# Nanobody substitutions against a ChsH2 OB-fold protein

The target is the ChsH2 C-terminal OB-fold domain-containing protein.

Target sequence: MTTETESRPFNAASFYEFLKEGKFMGVRCRENGNVYAEARPIDPVSHSNDMEWHELSGRATLSTFTCISVAPASLEAKGYGRNNPYCTGIVTLEEGPRISARIAGVDASNPQNIRTGMALRLDLSEIDPEEPGLVFRPA

Starting nanobody, numbered sequentially along its chain: QLQLVESGGGLVQAGGSLRLSCTASGSTNAMGWFRQGPGKEREFVASIQSFDGGTYYVDSVKGRFTISRDNAKNTLYLQMNSLKSEDTAVYYCAAANYIFYDPDVHWGKGTRVTVSS

Backbone model:
């Protein structure tokens, strides 16, 4: 019996399937090593189609953020709101790409104490299966 | 704004060597070299990834060219050995920082390499 090589289309559906398996997967162009957090079948720089899935480390730094006192229903269920704000922002992955994420584990009520450039790690335990968005927290 | 300054181009005899340099004014996710020969489109030559130091080469230069980087100086090098007439081109330093949807690629002004027979 031959073992099939895993092959998933380079798209968002596959990315979320990997997340359900506990894997944070980007794509890499084999010809030049460029890494992207958004799944895509063609390297936008070289136009090469020689792409492969590439597990991302989950290490990042905080690039920008904002803290929000009006929460969507999923976050209200976790207690966020006017008196318990939450933060969202742009993180820069160790591999280079920048992505949007919620920033957990910071003092959203005192945003002056949150530093851009701080080290972050991906936190898969905070991801809601019903509304899968990425969550990063202090490393 | 990220700026890239190349140097090291010139005239060299076939079989000779040159070392190109490119200094970046800030941090980059990846740096590389491209070249454009007479009447040709710009083509990839070599790249190096900042996070793991991985190096990549187009097949026509493998074994002859070596890319390297001095992180302390933000300087990229291309050591070109065993040069051939088909290596004659303007060599461009490129650097990439990536955002969600489109890579942000910066180009130098280029440095000319001429390989005489």
């Amino acid at each position: 019996m031959t073992t099939e090589t895993e092959s998933r289309p380079f798209n968002a559906a596959s990315f979320y399937e990997f997340l359900k398996e506990g894997k944070f997967m980007g794509v890499r162009c084999r010809e030049n090593g460029n890494v992207y957090a958004e799944a895509r079948p063609i390297d936008p720089v070289s136009h090469s189609n020689d792409m492969e899935w590439h597990e991302l480390s989950g290490r990042a730094t905080l690039s920008t953020f904002t803290c929000i006192s009006v929460a969507p229903a999923s976050l209200e269920a976790k207690g966020y709101g006017r008196n318990n704000p939450y933060c969202t922002g742009i993180v820069t992955l160790e591999e280079g790409p920048r992505i949007s994420a919620r920033i957990a584990g910071v003092d959203a009520s005192n945003p002056q104490n949150i530093r851009t450039g701080m080290a972050l790690r991906l936190d898969l335990s905070e991801i809601d299966p019903e509304e899968p968005g990425l969550v990063f927290r202090p490393a | 704004q990220l700026q890239l300054v190349e140097s090291g181009g010139g005239l060299v005899q076939a079989g000779g060597s040159l070392r190109l340099s490119c200094t970046a004014s800030g941090s980059t996710n990846a740096m590389g070299w491209f070249r454009q020969g007479p009447g040709k489109e710009r083509e990839f030559v070599a790249s190096i990834q900042s996070f793991d130091g991985g190096t990549y080469y187009v097949d026509s230069v493998k074994g002859r060219f070596t890319i390297s980087r001095d992180n302390a100086k933000n300087t990229l090098y291309l050591q070109m050995n065993s040069l051939k007439s088909e290596d004659t081109a303007v060599y461009y330093c490129a650097a990439a920082n990536y955002i969600f949807y489109d890579p942000d690629v910066h180009w130098g002004k280029g440095t000319r390499v001429t390989v005489s027979s």

All structures and binding outcomes here are computational predictions, and none has been measured.

## Y56R

Does Y56R undermine what the starting nanobody already does well? Yes, predicted binding falls sharply.

Binder Y56 hydrogen-bonds to target R28 and rests against target E31, N32 and G33. With arginine, the complex cannot be modelled reliably. Losing the ring and placing a positive charge beside R28 could both contribute.

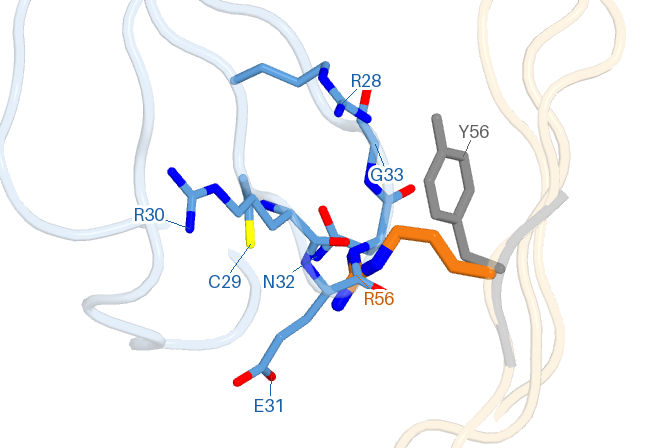
Y56R is overlaid on the parent's pose, with the old side chain gray, the new one orange and target R28 through G33 blue. Only one of the repeated predictions is pictured each time, with dashes for its possible hydrogen bonds; the description keeps to bonds found in a majority of the models.

## A30S

How does A30S change binding to the target? It boosts predicted binding.

Binder A30 only grazes target N34, whereas serine adds a hydroxyl and hydrogen-bonds to it. That polar match plausibly outweighs binder F51 losing contact with target E94. This variant becomes the parent sequence, on which further substitutions are made.

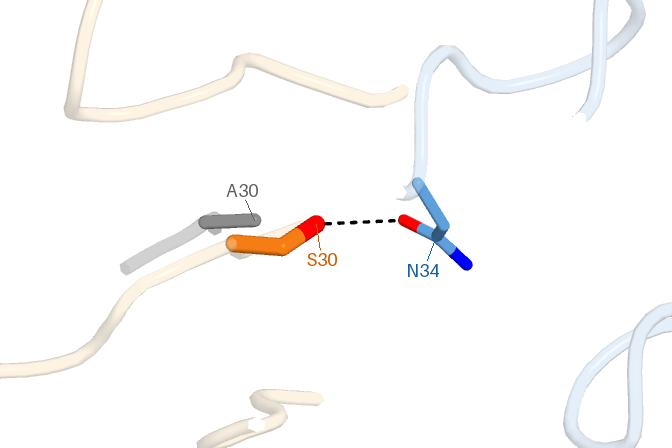
A30S is shown beside target N34.

## Q49Y

Is the Q49Y variant likely to gain or lose affinity? It is predicted to lose a great deal.

Binder Q49 hydrogen-bonds to target N34 and to the backbone of target N32 and G33. The tyrosine variant has no dependable placement. In this parent sequence, a rigid ring may be hard to fit where the flexible glutamine sits.

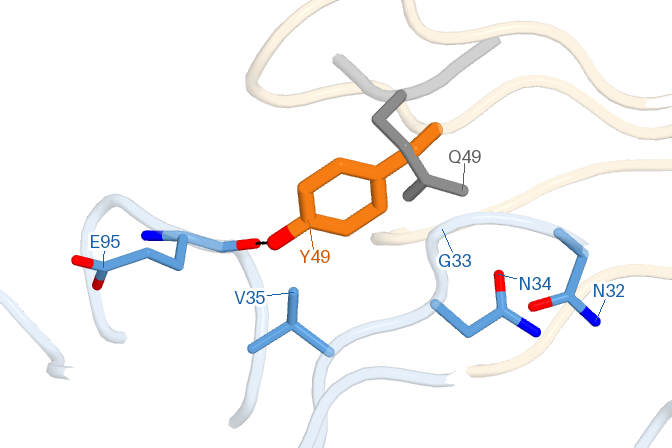
Q49Y is shown with target N32, G33, N34, V35 and E95.

## F51R

Does F51R undercut the parent sequence? Yes, modelled binding suffers badly.

Binder F51 lies against target V35 and E95. Arginine could in principle pair with the glutamate, yet no credible complex emerges. The site seems to value a ring against valine more than an opposite charge.

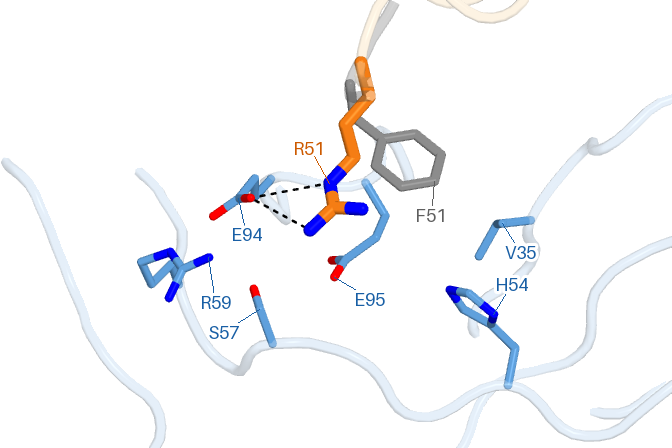
F51R is shown near target V35, H54, R59, E94 and E95.

## F51Y

What does F51Y do to binding? It leaves predicted binding about as it is.

Tyrosine preserves the ring's contacts with target V35 and E95 and adds a hydrogen bond to the target's G33 backbone. Binder Y98 gains one to the target's V35 backbone, while binder Y56 loses its bond to target R28. These changes may cancel out, and the parent sequence keeps F51.

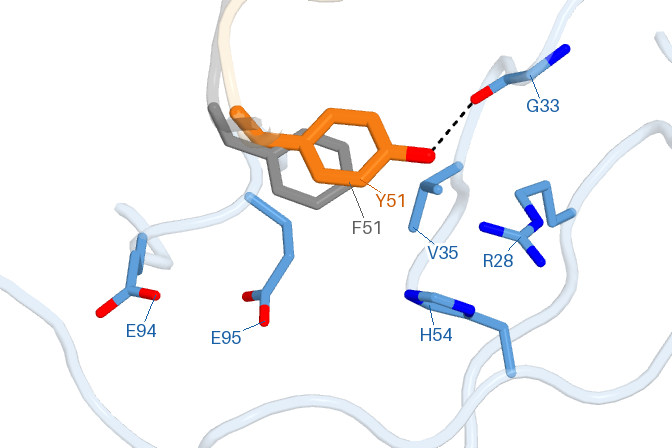
F51Y is shown among target R28, G33, V35, H54, E94 and E95.

## Y56H

Should the Y56H variant gain or lose affinity? A large loss is expected.

Binder Y56 covers target E31 through G33 while bonding to target R28, and replacing it leaves the binding geometry uncertain. Histidine is aromatic and can hydrogen-bond, but it is probably too short to do both jobs.

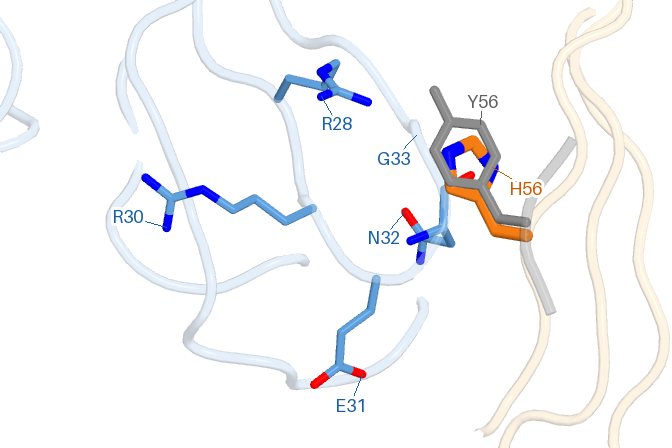
Y56H is shown with target R28 and R30 through G33.

## Y98L

Does Y98L weaken what the parent sequence achieves? Yes, predicted binding declines.

Binder Y98 touches target Y36 and P97, but leucine retains only Y36. Binder F51 also trades target V35 for E94. A branched side chain appears to span this surface less well than a flat ring.

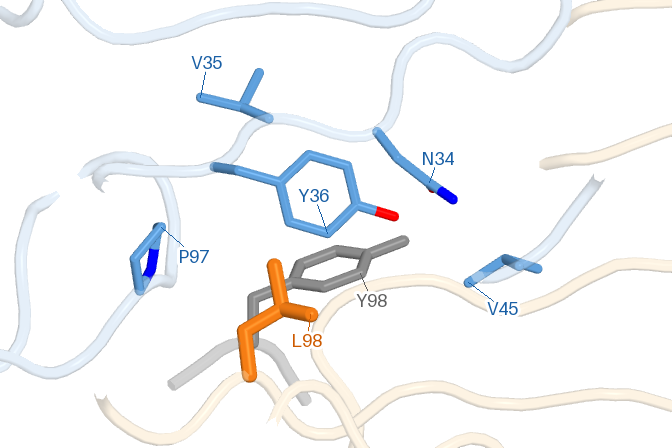
Y98L is shown near target N34, V35, Y36, V45 and P97.

## Y101Q

How does Y101Q affect binding? It strengthens modelled binding.

Binder Y101 hydrogen-bonds to target S100, whereas glutamine merely brushes target Y36, E38, R40 and P97 through I99. Nearby, binder Y98 gains a hydrogen bond to the target's V35 backbone, and binder F100 gains contact with target R98. Binder N29 leaves target G96, and binder S30 loses its bond to target N34.

Glutamine does little directly, so removing the bulky ring may let its neighbours settle better. This variant becomes the parent sequence.

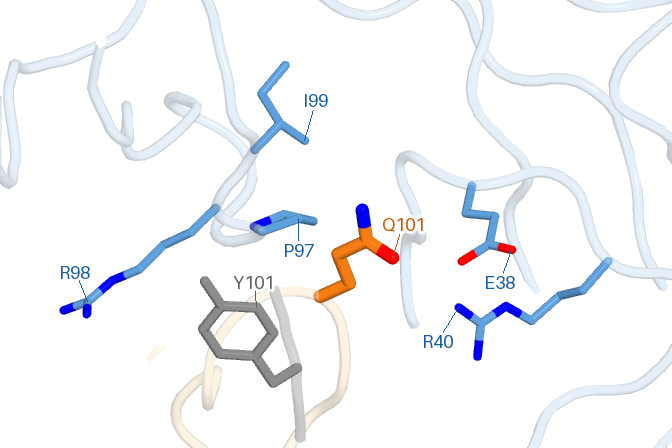
Y101Q is shown near target E38, R40 and P97 through I99, with the old binder overlaid on the new pose.

## P103S

Is affinity likely to rise or fall with P103S? It is predicted to fall steeply.

Binder P103 nestles against target Y36 and V45, while serine scarcely reaches V45. Binder N29 and S30 recover their earlier contacts, but binder Y98 loses those with target V35 and G96, and binder F100 no longer lies against target R98. Proline probably supplies both a nonpolar surface and a restraint on the loop's shape.

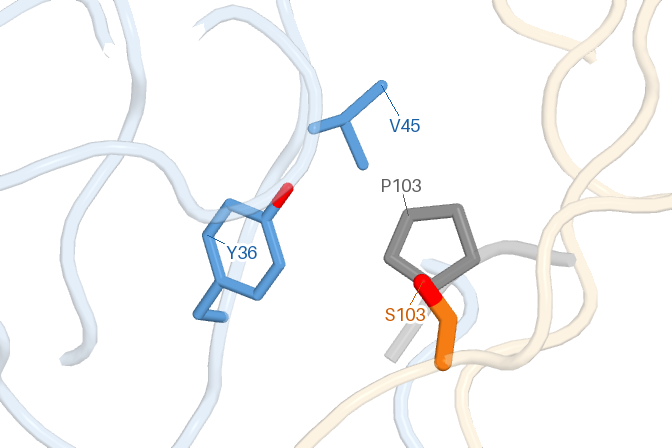
P103S is shown beside target Y36 and V45.

## Q49Y with Q101 in place

Does Q49Y undermine a parent sequence that now carries Q101? No, it builds on it, and predicted binding improves.

Binder Q49 touches target G33 and hydrogen-bonds to target N34 and the N32 backbone. Tyrosine keeps these interactions, adds a bond to the N34 backbone and lies along that whole stretch. Binder F51 and Y56 now press against target R28, and binder D52 forms a salt bridge with it, although binder F100 loses target I90.

The same substitution fares very poorly with Y101 present, so its effect depends on binder position 101, perhaps through a shift in how the nanobody sits. Y49 joins the parent sequence.

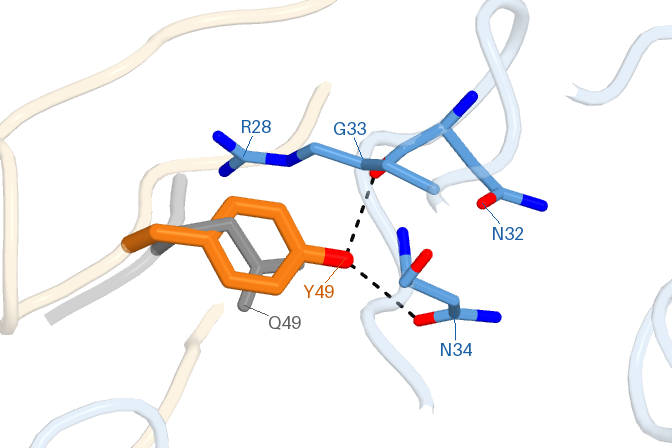
Q49Y is shown with target R28, N32, G33 and N34.

## F51D

What happens to binding with F51D? Predicted binding erodes severely.

Binder F51 now contacts target R28, V35, E94 and E95, and the aspartate variant finds no convincing fit. Any attraction to R28 is probably outweighed by the missing ring and repulsion from the glutamates.

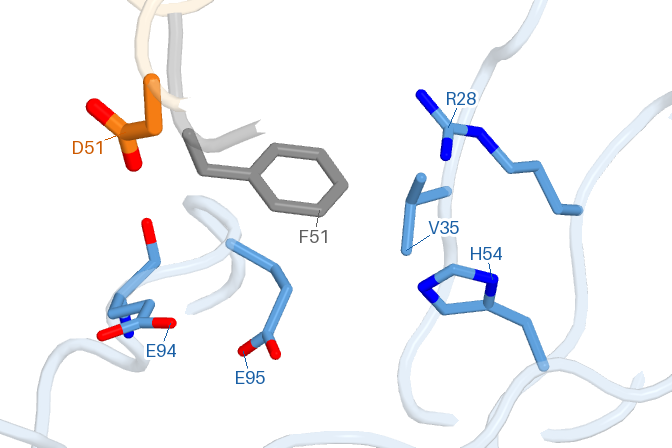
F51D is overlaid on the parent's pose near target R28, V35, H54, E94 and E95.

## Y56E

Would the Y56E variant gain or lose affinity? The computed outcome is a heavy loss.

Binder Y56 bonds to target R28 and lies against it and target R30 through G33. Glutamate could pair with an arginine, but no trustworthy arrangement results. Together with the arginine and histidine variants, this suggests that tyrosine's breadth and reach matter more than charge.

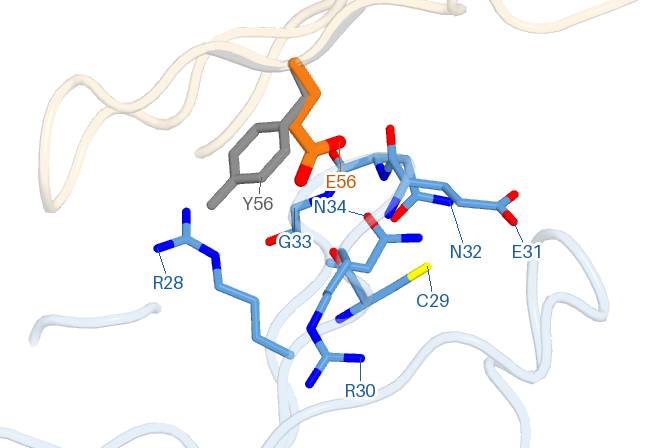
Y56E is overlaid on the parent's pose beside target R28 through N34.

## Y49S

Does Y49S compromise the parent sequence? Yes, predicted binding is far weaker.

Binder Y49 both covers and hydrogen-bonds to the target's N32 to N34 stretch. With serine, the nanobody cannot be placed with confidence. A hydroxyl apparently achieves little without a side chain long enough to deliver it.

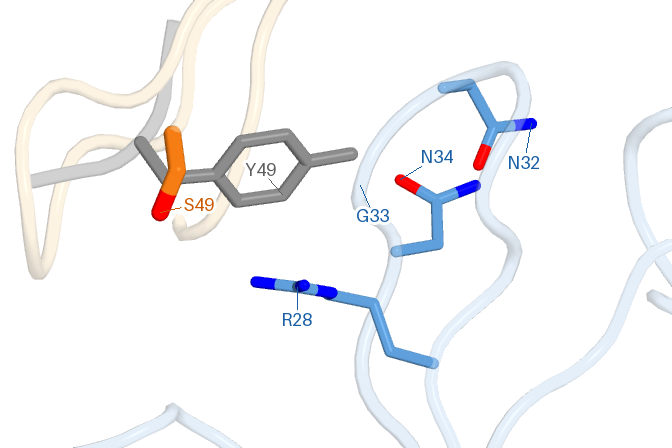
Y49S is shown with target R28, N32, G33 and N34.

## I99E

How does I99E alter binding? It greatly reduces modelled binding.

Binder I99 has no consistent contact with the target, and the variant yields no reliable complex, so contacts do not explain the loss. Isoleucine may support the binder's own loop in a way that charged glutamate cannot.

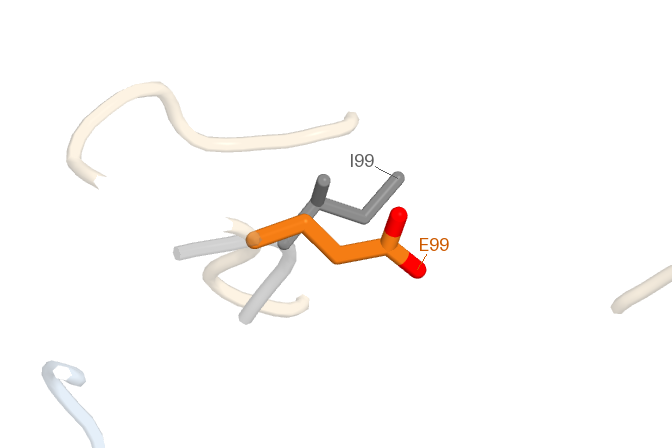
I99E is shown with no target residue close enough to draw.

## D52Y

Which way is affinity likely to move with D52Y? It is expected to drop a long way.

Binder D52 forms a salt bridge with target R28. Tyrosine removes that charge and adds bulk, either of which could explain why the variant has no well-defined binding position.

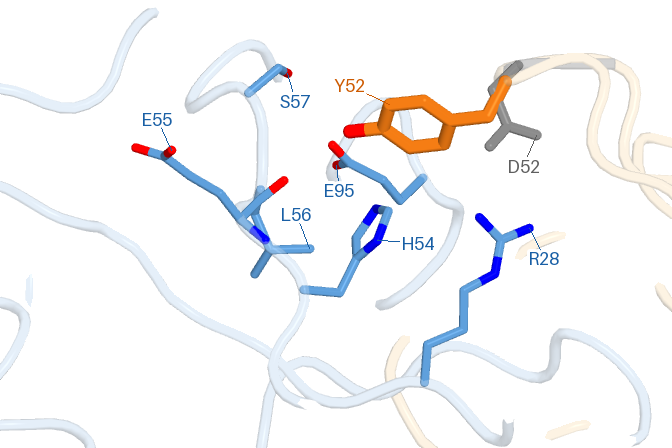
D52Y is overlaid on the parent's pose near target R28, H54 through S57 and E95.

## P103F

Does P103F undermine the parent's fit to the target? Yes, predicted binding deteriorates sharply.

Binder P103 sits against target Y36 and V45. Phenylalanine is also nonpolar, yet its variant cannot be positioned reliably. Since serine fares poorly too, proline's compact shape and constrained backbone probably matter beyond hydrophobicity.

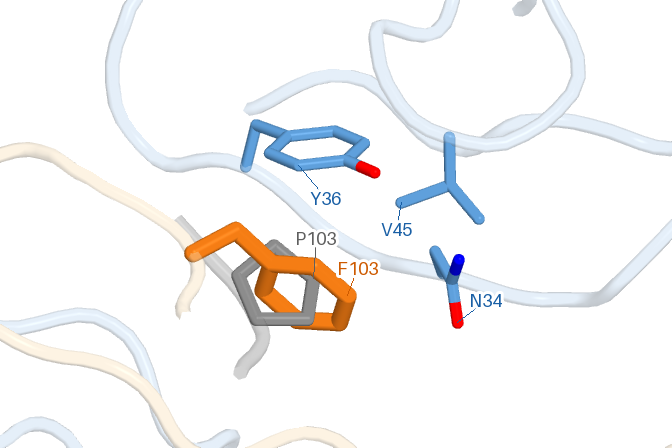
P103F is shown beside target N34, Y36 and V45.

## F100N

What effect does F100N have on binding? It erodes predicted binding substantially.

With either residue, the binder's backbone at position 100 hydrogen-bonds to the backbone of target R98, so this contact does not explain the result. The ring may help organize the binder's loop.

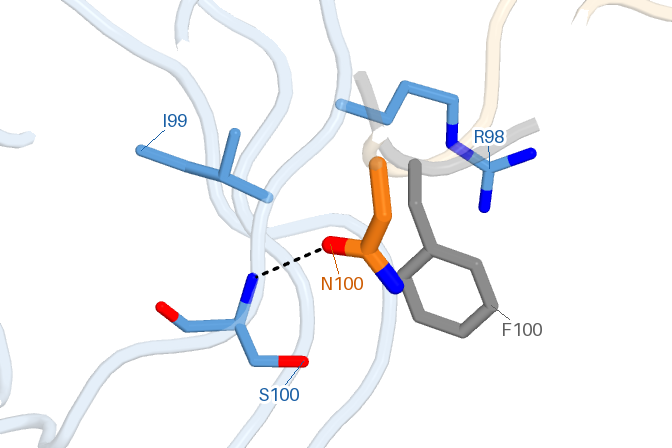
F100N is shown near target R98, I99 and S100, with the old binder overlaid on the new pose.

## A30S, Q49Y and Y101Q together

The best variant overall carries A30S, Q49Y and Y101Q. It is predicted to bind far better than the starting nanobody, with moderate confidence in its modelled interface.

Final sequence: QLQLVESGGGLVQAGGSLRLSCTASGSTNSMGWFRQGPGKEREFVASIYSFDGGTYYVDSVKGRFTISRDNAKNTLYLQMNSLKSEDTAVYYCAAANYIFQDPDVHWGKGTRVTVSS

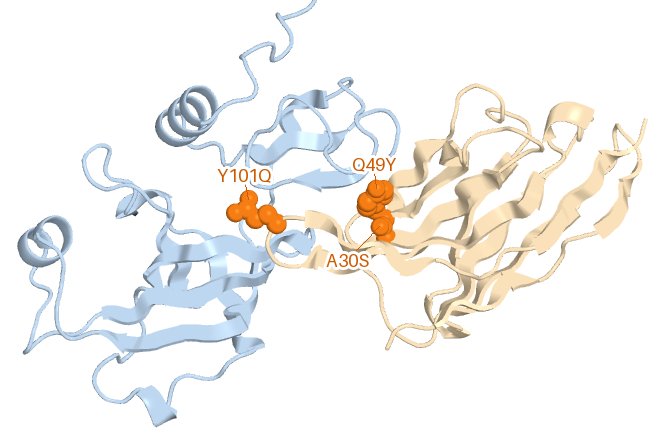
The final complex shows the target in pale blue and the binder in pale orange, with A30S, Q49Y and Y101Q as orange spheres.

The predictions favor a binder that surrounds the target's R28 to V35 segment with rings and hydrogen bonds. That means tyrosine at binder positions 49 and 56, phenylalanine or tyrosine at 51, and aspartate at 52 facing target R28. Tyrosine at 49 is favored with glutamine at 101 and strongly disfavored with tyrosine there. Binder S30 helps when introduced, though its hydrogen bond does not persist.

Along the binder's long loop, the predictions favor Y98 against target V35, G96 and P97, hydrophobic I99 and F100, and compact P103 against target Y36 and V45. Binder F44 and S47 also meet target N32, and binder D102 pairs with target R40, but no variant tests them.

The changes to avoid, as modelled, are charges at binder positions 51, 56 or 99, histidine at 56, serine at 49, tyrosine at 52, and loss of the ring at 98 or 100 or the proline at 103.